User: The target is an organic solvent tolerance-like N-terminal domain-containing protein from Bacillota.

Target sequence: MPGVVIASPFPFPDHEATTNVVVYQEQDTEDQGPISTVLYDGPAIYDEKAKIVYNKDSKQISLSGMLIIHGDVQALEGKTAFQGFVLIGEEKKQIYTVRKPKLLGVIYSTEIDLL

Starting binder: GPEDLDEEVYVYTRLEFEGRTQVLPFAATRSEARDARRLRRKLREAIRELAPAMSPRTINKILRIVARGGASIVVFRAPGSRNQ

A model of the two together, with the target as the first chain:
Amino acid sequence: MPGVVIASPFPFPDHEATTNVVVYQEQDTEDQGPISTVLYDGPAIYDEKAKIVYNKDSKQISLSGMLIIHGDVQALEGKTAFQGFVLIGEEKKQIYTVRKPKLLGVIYSTEIDLL
Amino acid sequence: GPEDLDEEVYVYTRLEFEGRTQVLPFAATRSEARDARRLRRKLREAIRELAPAMSPRTINKILRIVARGGASIVVFRAPGSRNQ
């Protein structure tokens, strides 16, 4: 099983985490095509609300939604957002950013913005 | 819908504060979550409960960020909601 998740000690609406997702990273190889590494496989809250954000160059980025996972998915780093993907059902979605917001100094959740 | 305004909800509030991404989750009724002033009142109460040592000045800074639309807010049903 992929990635250790460190659970937050604070209440979280786990009953809303009804979407099963596979978060993975692809790496090209010279000889064998892409290799996938699973970073998280489990439930998430899937907010399918399309949203427009702007990058540092003021260019428009269209997000298709966001995932919220209870706790700290340790295999996910903010910098890996541009190399990662999420499988939701049969749909492959590219990760735009990863955030790990804290409550009282403890990582409460792992958020994943989806293209 | 609007038919269940007494339903308990969790308000997931994410903001940037003091250079860090922070989340301040709290319980409210759906009607409270829909009214900006009542939402901020419930958030103040939640901060006082979660962080009793936090100064009123710091709490007011957080509430000001929320009042100016600087927070991402997502509302969820509470588990075991009695409003069916």

Every structure and binding effect here is a computational prediction, not a measurement.

What does V23I/R77H do to the binder?

Expert: It is predicted to weaken binding greatly. In the binder's second strand, I23 keeps valine's backbone hydrogen bond to target K102 and spreads its packing from P101 and Y108 to K102 and L103. In the third strand, H77 keeps the backbone bonds to target H15 and E16. These contacts don't explain the loss. The starting design remains the parent, the one each candidate is built on and compared with.

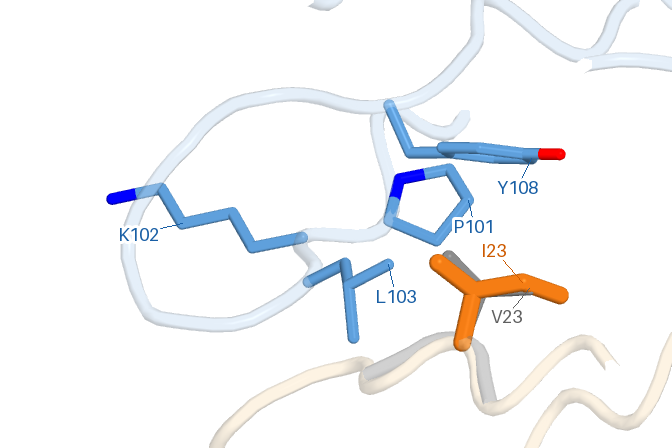
V23I beside target P101, K102, L103 and Y108, with the old side chain gray, the new one orange and target residues blue. In every panel, a dashed line is a polar contact in that particular model; some don't hold up in repeat predictions, and the text doesn't count them.

User: What about R77Y alone?

Expert: Computed binding goes down. The backbone bonds to target H15 and E16 survive, so the cost may lie in losing arginine's positive charge near the acidic E16.

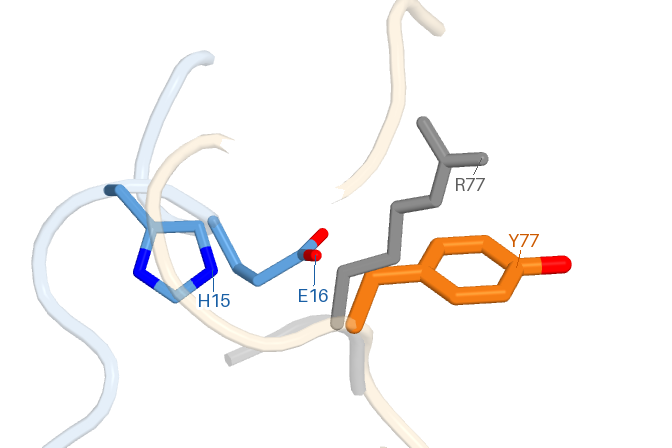
R77Y with target H15 and E16.

User: And V74R, also in the third strand?

Expert: This replacement is predicted to boost binding. Valine only grazes target D47 and M66, whereas arginine forms a salt bridge with D47 and rests against M66. Its long hydrocarbon stem and charged tip seem to suit this mix of nonpolar and acidic neighbors. The candidate becomes the parent.

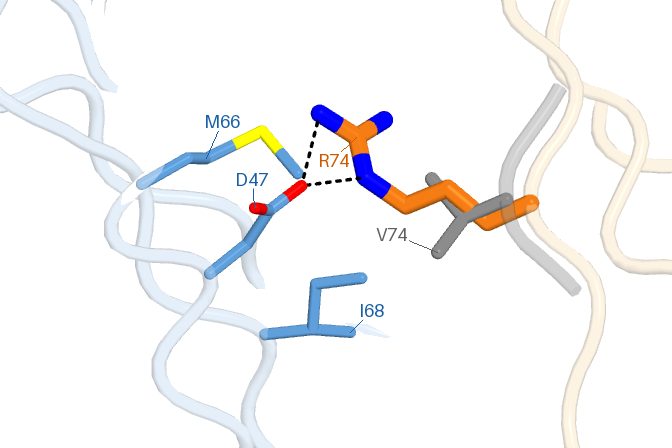
V74R with target D47, M66 and I68.

User: What happens with R74P?

Expert: Computed binding drops sharply. Proline gives up both the salt bridge to target D47 and the contact with M66. It also lacks a backbone amide hydrogen, which may disturb the strand.

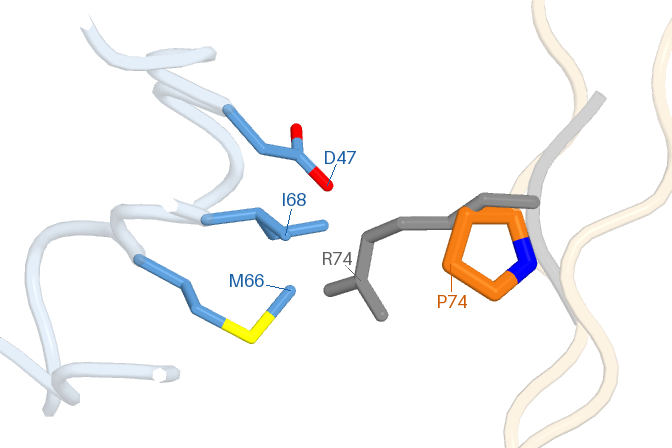
R74P with target D47, M66 and I68.

User: How does F76D/R77I fare?

Expert: It is expected to reduce affinity greatly, and no reliable bound arrangement emerges. In the parent, F76 lies against target P13, E16 and I45, while R77 forms a salt bridge with target E16. Aspartate would bring negative charge to a partly nonpolar, partly acidic patch, and isoleucine cannot make the bridge. Either could contribute.

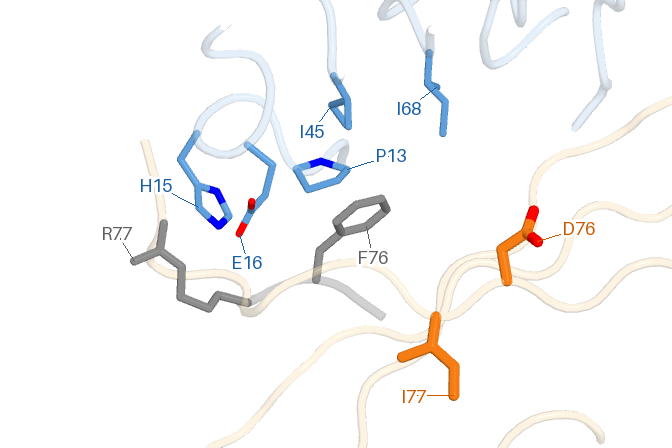
F76D/R77I laid onto the parent's pose, with target P13, H15, E16 and I45.

User: What about Y10I, in the first strand?

Expert: Predicted binding is essentially unchanged, and the parent stays. Tyrosine touches target P11 and P13 and hydrogen-bonds to Y108 and the P11 backbone, while isoleucine makes no lasting contact. Those interactions apparently add little overall.

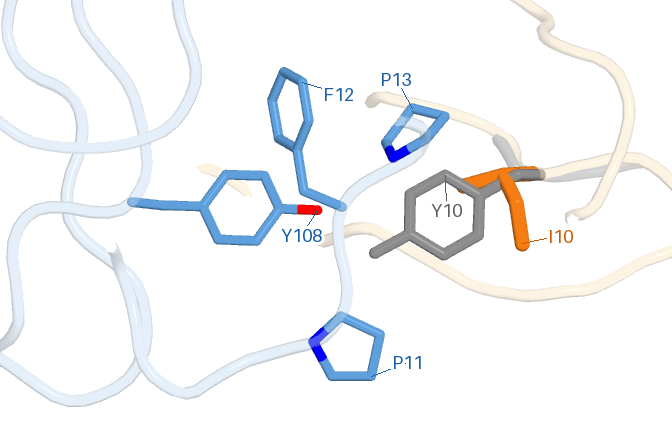
Y10I with target P11, F12, P13 and Y108.

User: And Q22R/R74E?

Expert: The pair is predicted to diminish binding severely, leaving the binder's placement uncertain. Q22, in its second strand, only brushes target P101 and K102 in the parent. Reversing the charge that faces target D47 is the likelier cause, though Q22R is not tested separately.

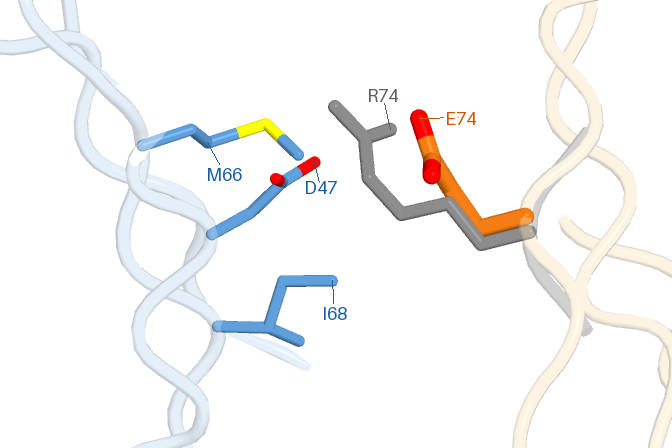
R74E with target D47, M66 and I68.

User: What does R14S/L50Q/I62L/I65A do?

Expert: Computed binding falls. In the binder's first strand, serine trades the salt bridge with target E111 for a hydrogen bond, keeping contact with P101 but leaving the like-charged R99. Binder Q50, in the second helix, skims the target as leucine did, and positions 62 and 65 in the third helix stay clear of it. Neighboring contacts shift too, so no single replacement can be blamed.

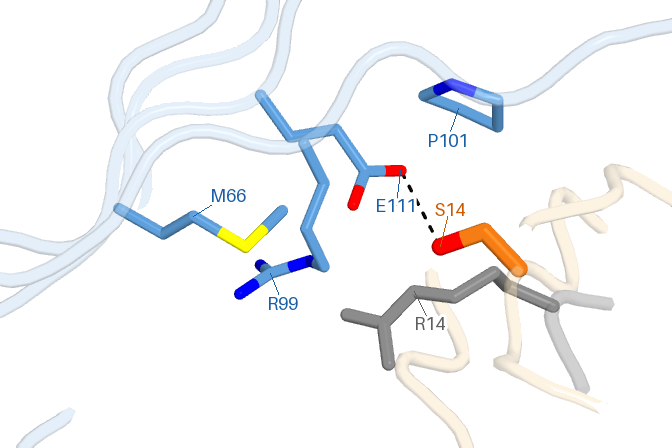
R14S with target M66, R99, P101 and E111.

User: And R14S/L24F?

Expert: This candidate is predicted to weaken binding greatly. Binder S14 now hardly reaches target P101 and E111, and second-strand F24 loses leucine's faint contact with target L103. Both candidates carrying R14S lack the salt bridge, which suggests that it matters, although neither isolates it.

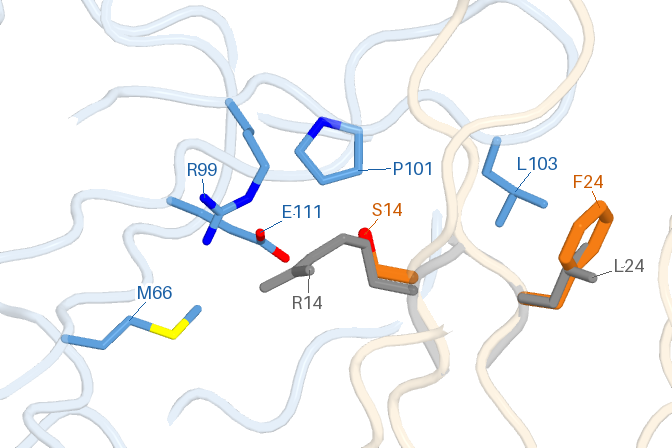
R14S/L24F with target R99, P101, L103 and E111.

User: How about T21Q/V23W/P25K/R77Q?

Expert: Expected affinity falls steeply, with no dependable model of the complex. The parent's T21, V23 and P25 run along target P101, L103 and Y108, and the first two pair with the K102 backbone. Bulky tryptophan and charged lysine may disrupt that close fit, while R77Q removes the charge facing target E16.

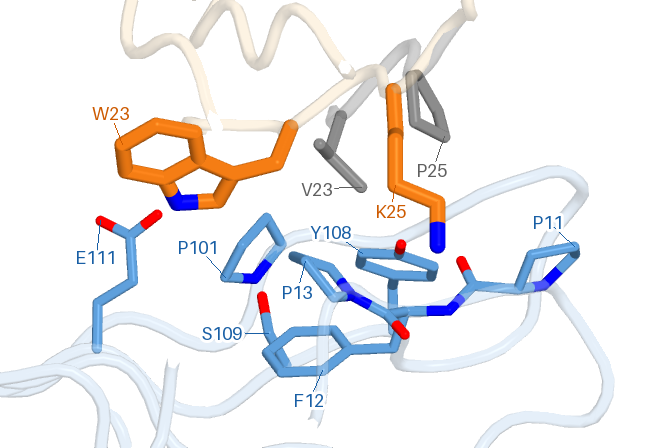
V23W/P25K laid onto the parent's pose, with target P11, P13, P101 and Y108.

User: What does F76W do?

Expert: It is expected to reduce affinity sharply. Tryptophan retains phenylalanine's contacts with target P13, E16 and I45 and adds I68, so the contacts alone don't account for the result. The larger ring may fit the patch less comfortably.

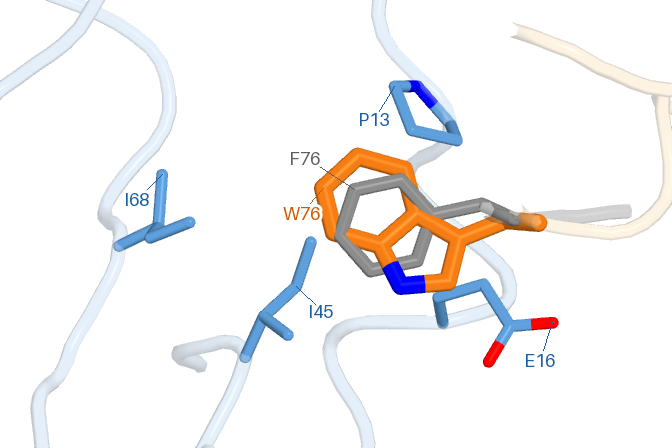
F76W with target P13, E16, I45 and I68.

User: And V23R/R77V?

Expert: Computed binding goes far down, and the binder finds no convincing position. Arginine would crowd a charge into the spot where valine meets target P101 and Y108, and binder V77 cannot form a salt bridge with target E16. Their effects can't be separated here.

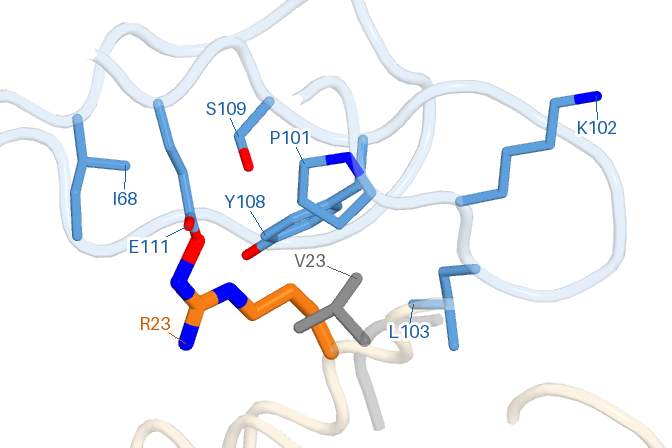
V23R with target P101, K102, L103 and Y108.

User: What about Y10L/R14Q/T21Q/P79Y?

Expert: Together they are predicted to diminish binding greatly. Binder L10 touches only target P13, and binder Q14 only target P101. The binder's Q21 keeps its backbone pairing and adds target R99, while loop position 79 stays peripheral. Target E111 loses both its salt bridge and its packing with binder Y12, a plausible contributor given the R14S candidates.

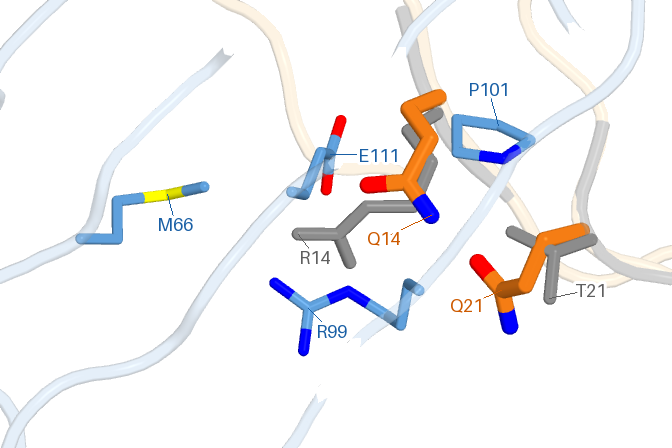
R14Q/T21Q with target M66, R99, P101 and E111.

User: How does L24W/L50M fare?

Expert: It is predicted to strengthen binding. Both leucines sit at the limit of contact, whereas W24 settles against target L103 and L104, and binder M50 reaches L103 as well. Covering these nonpolar side chains probably shields them from water. This candidate is the new parent.

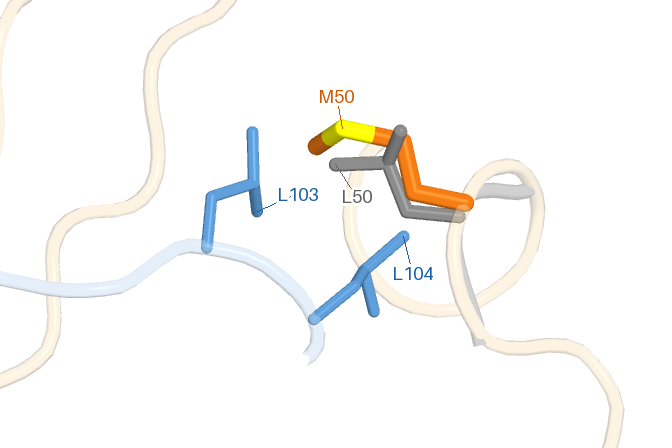
L50M with target L103 and L104.

User: And V23Y/R74H/A78S/P79K?

Expert: Computed binding drops steeply, with no trustworthy bound structure. Tyrosine may be too large for valine's place by target P101 and Y108, and histidine, shorter and mostly neutral, is unlikely to replace arginine's bridge to target D47. The two loop replacements near target H15 could also contribute.

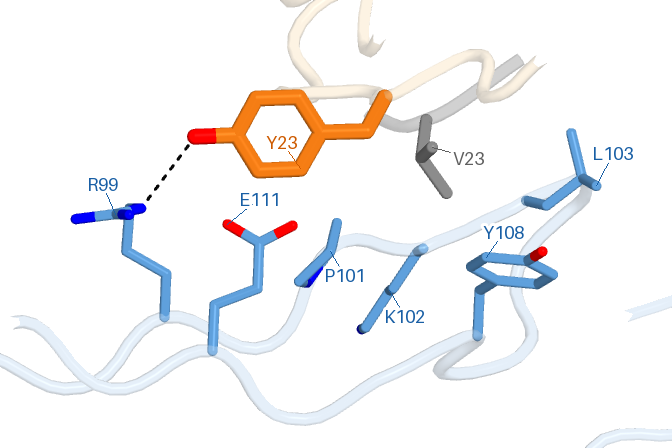
V23Y with target P101, K102, L103 and Y108.

User: What does the reversal M50L do?

Expert: Expected affinity stays about level, so the parent keeps M50. Leucine only grazes target L103 and L104, giving up methionine's firmer contact with L103 at no evident cost. That points to L24W as the main source of the pair's gain.

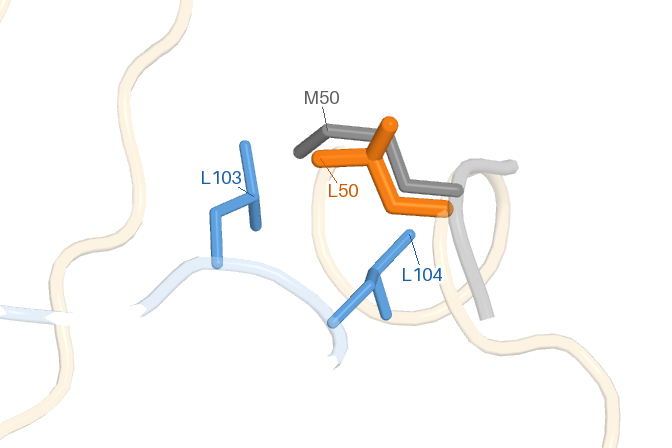
M50L with target L103 and L104.

User: What about D6N/R20E/T21D/Q22V?

Expert: This set is expected to enhance affinity, and it becomes the parent. Binder D21 keeps threonine's contact with target P101 and backbone bond to K102, and now meets R99. Binder E20 lightly touches target K102, where arginine had no stable contact. The binder's position 22 remains marginal, and its loop position 6 stays off the target. Acidic residues plausibly complement this basic stretch, but no replacement is isolated.

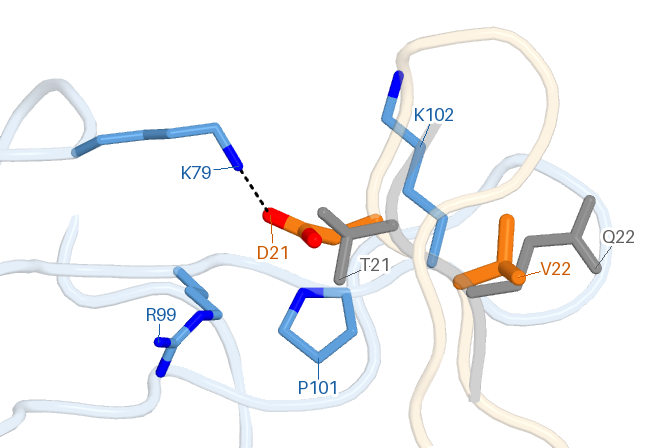
T21D/Q22V with target K79, R99, P101 and K102.

User: And F76L?

Expert: It is predicted to weaken binding. Leucine still meets target E16 and I45 but loses P13, and several contacts elsewhere rearrange. Taken with F76W, this suggests that the patch prefers phenylalanine's particular size and shape.

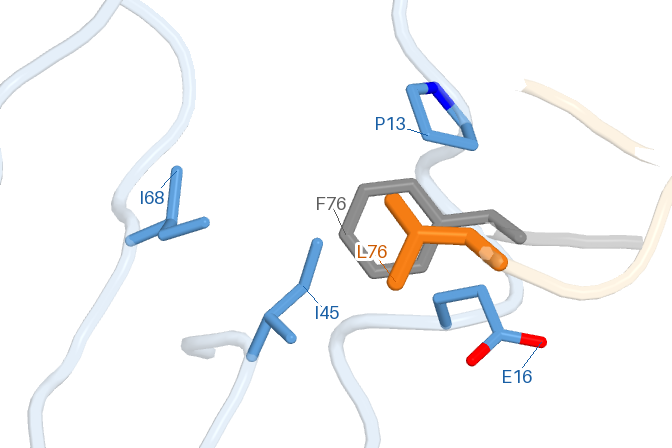
F76L with target P13, E16, I45 and I68.

User: What does V23F/F26V/A27Q/A78S do?

Expert: Computed binding goes down. Binder F23 keeps the backbone bond to target K102 and the contact with Y108, but exchanges P101 for L103. Further along the binder strand, positions 26 and 27 lose touch with target F10, while binder S78, like alanine, only brushes target H15. Lost packing along the second strand may be responsible.

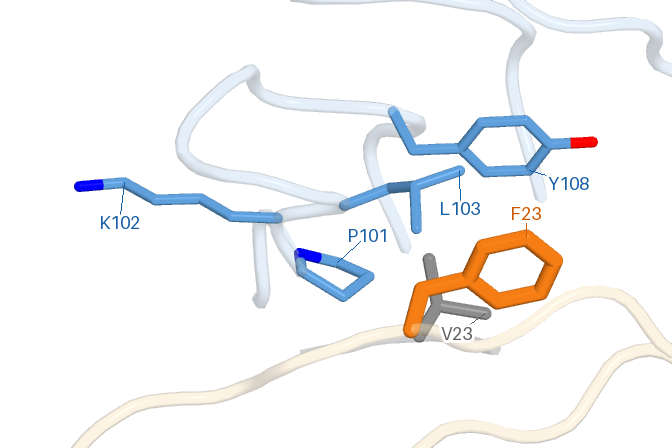
V23F with target P101, K102, L103 and Y108.

User: Which design comes out best overall?

Expert: The current parent, carrying D6N/R20E/T21D/Q22V/L24W/L50M/V74R. It is predicted to bind far more strongly than the start, with a confidently modelled interface.

Its sequence: GPEDLNEEVYVYTRLEFEGEDVVWPFAATRSEARDARRLRRKLREAIREMAPAMSPRTINKILRIVARGGASIRVFRAPGSRNQ

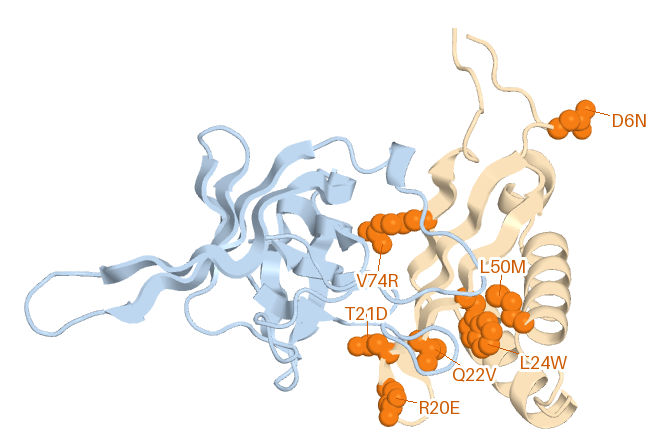
The whole final complex, with the target pale blue, the binder pale orange and side chains that differ from the start as orange spheres.

User: What does this target want from a binder?

Expert: The predictions favor a binder strand that pairs with the backbone of target K102 through positions 21 and 23, with a compact valine at 23 against target P101 and Y108. They favor tryptophan at binder 24 over target L103 and L104, with either methionine or leucine at binder 50. Acidic residues at binder 20 and 21 appear to suit target K102 and R99, though that evidence comes from a combined change.

On the other strands, the preferred binder has arginine at 74 for target D47, phenylalanine at 76 for target P13 and I45, arginine at 77 near target E16, and probably arginine at 14 for target E111. Binder Y12 hydrogen-bonds to target S109 and E111 but is never varied, while binder position 10 tolerates isoleucine.

The predictions argue against proline or a lost positive charge at binder 74, resizing F76 and giving up R77. Larger side chains at 23 and replacements of R14 also look unfavorable, although they appear only alongside other changes.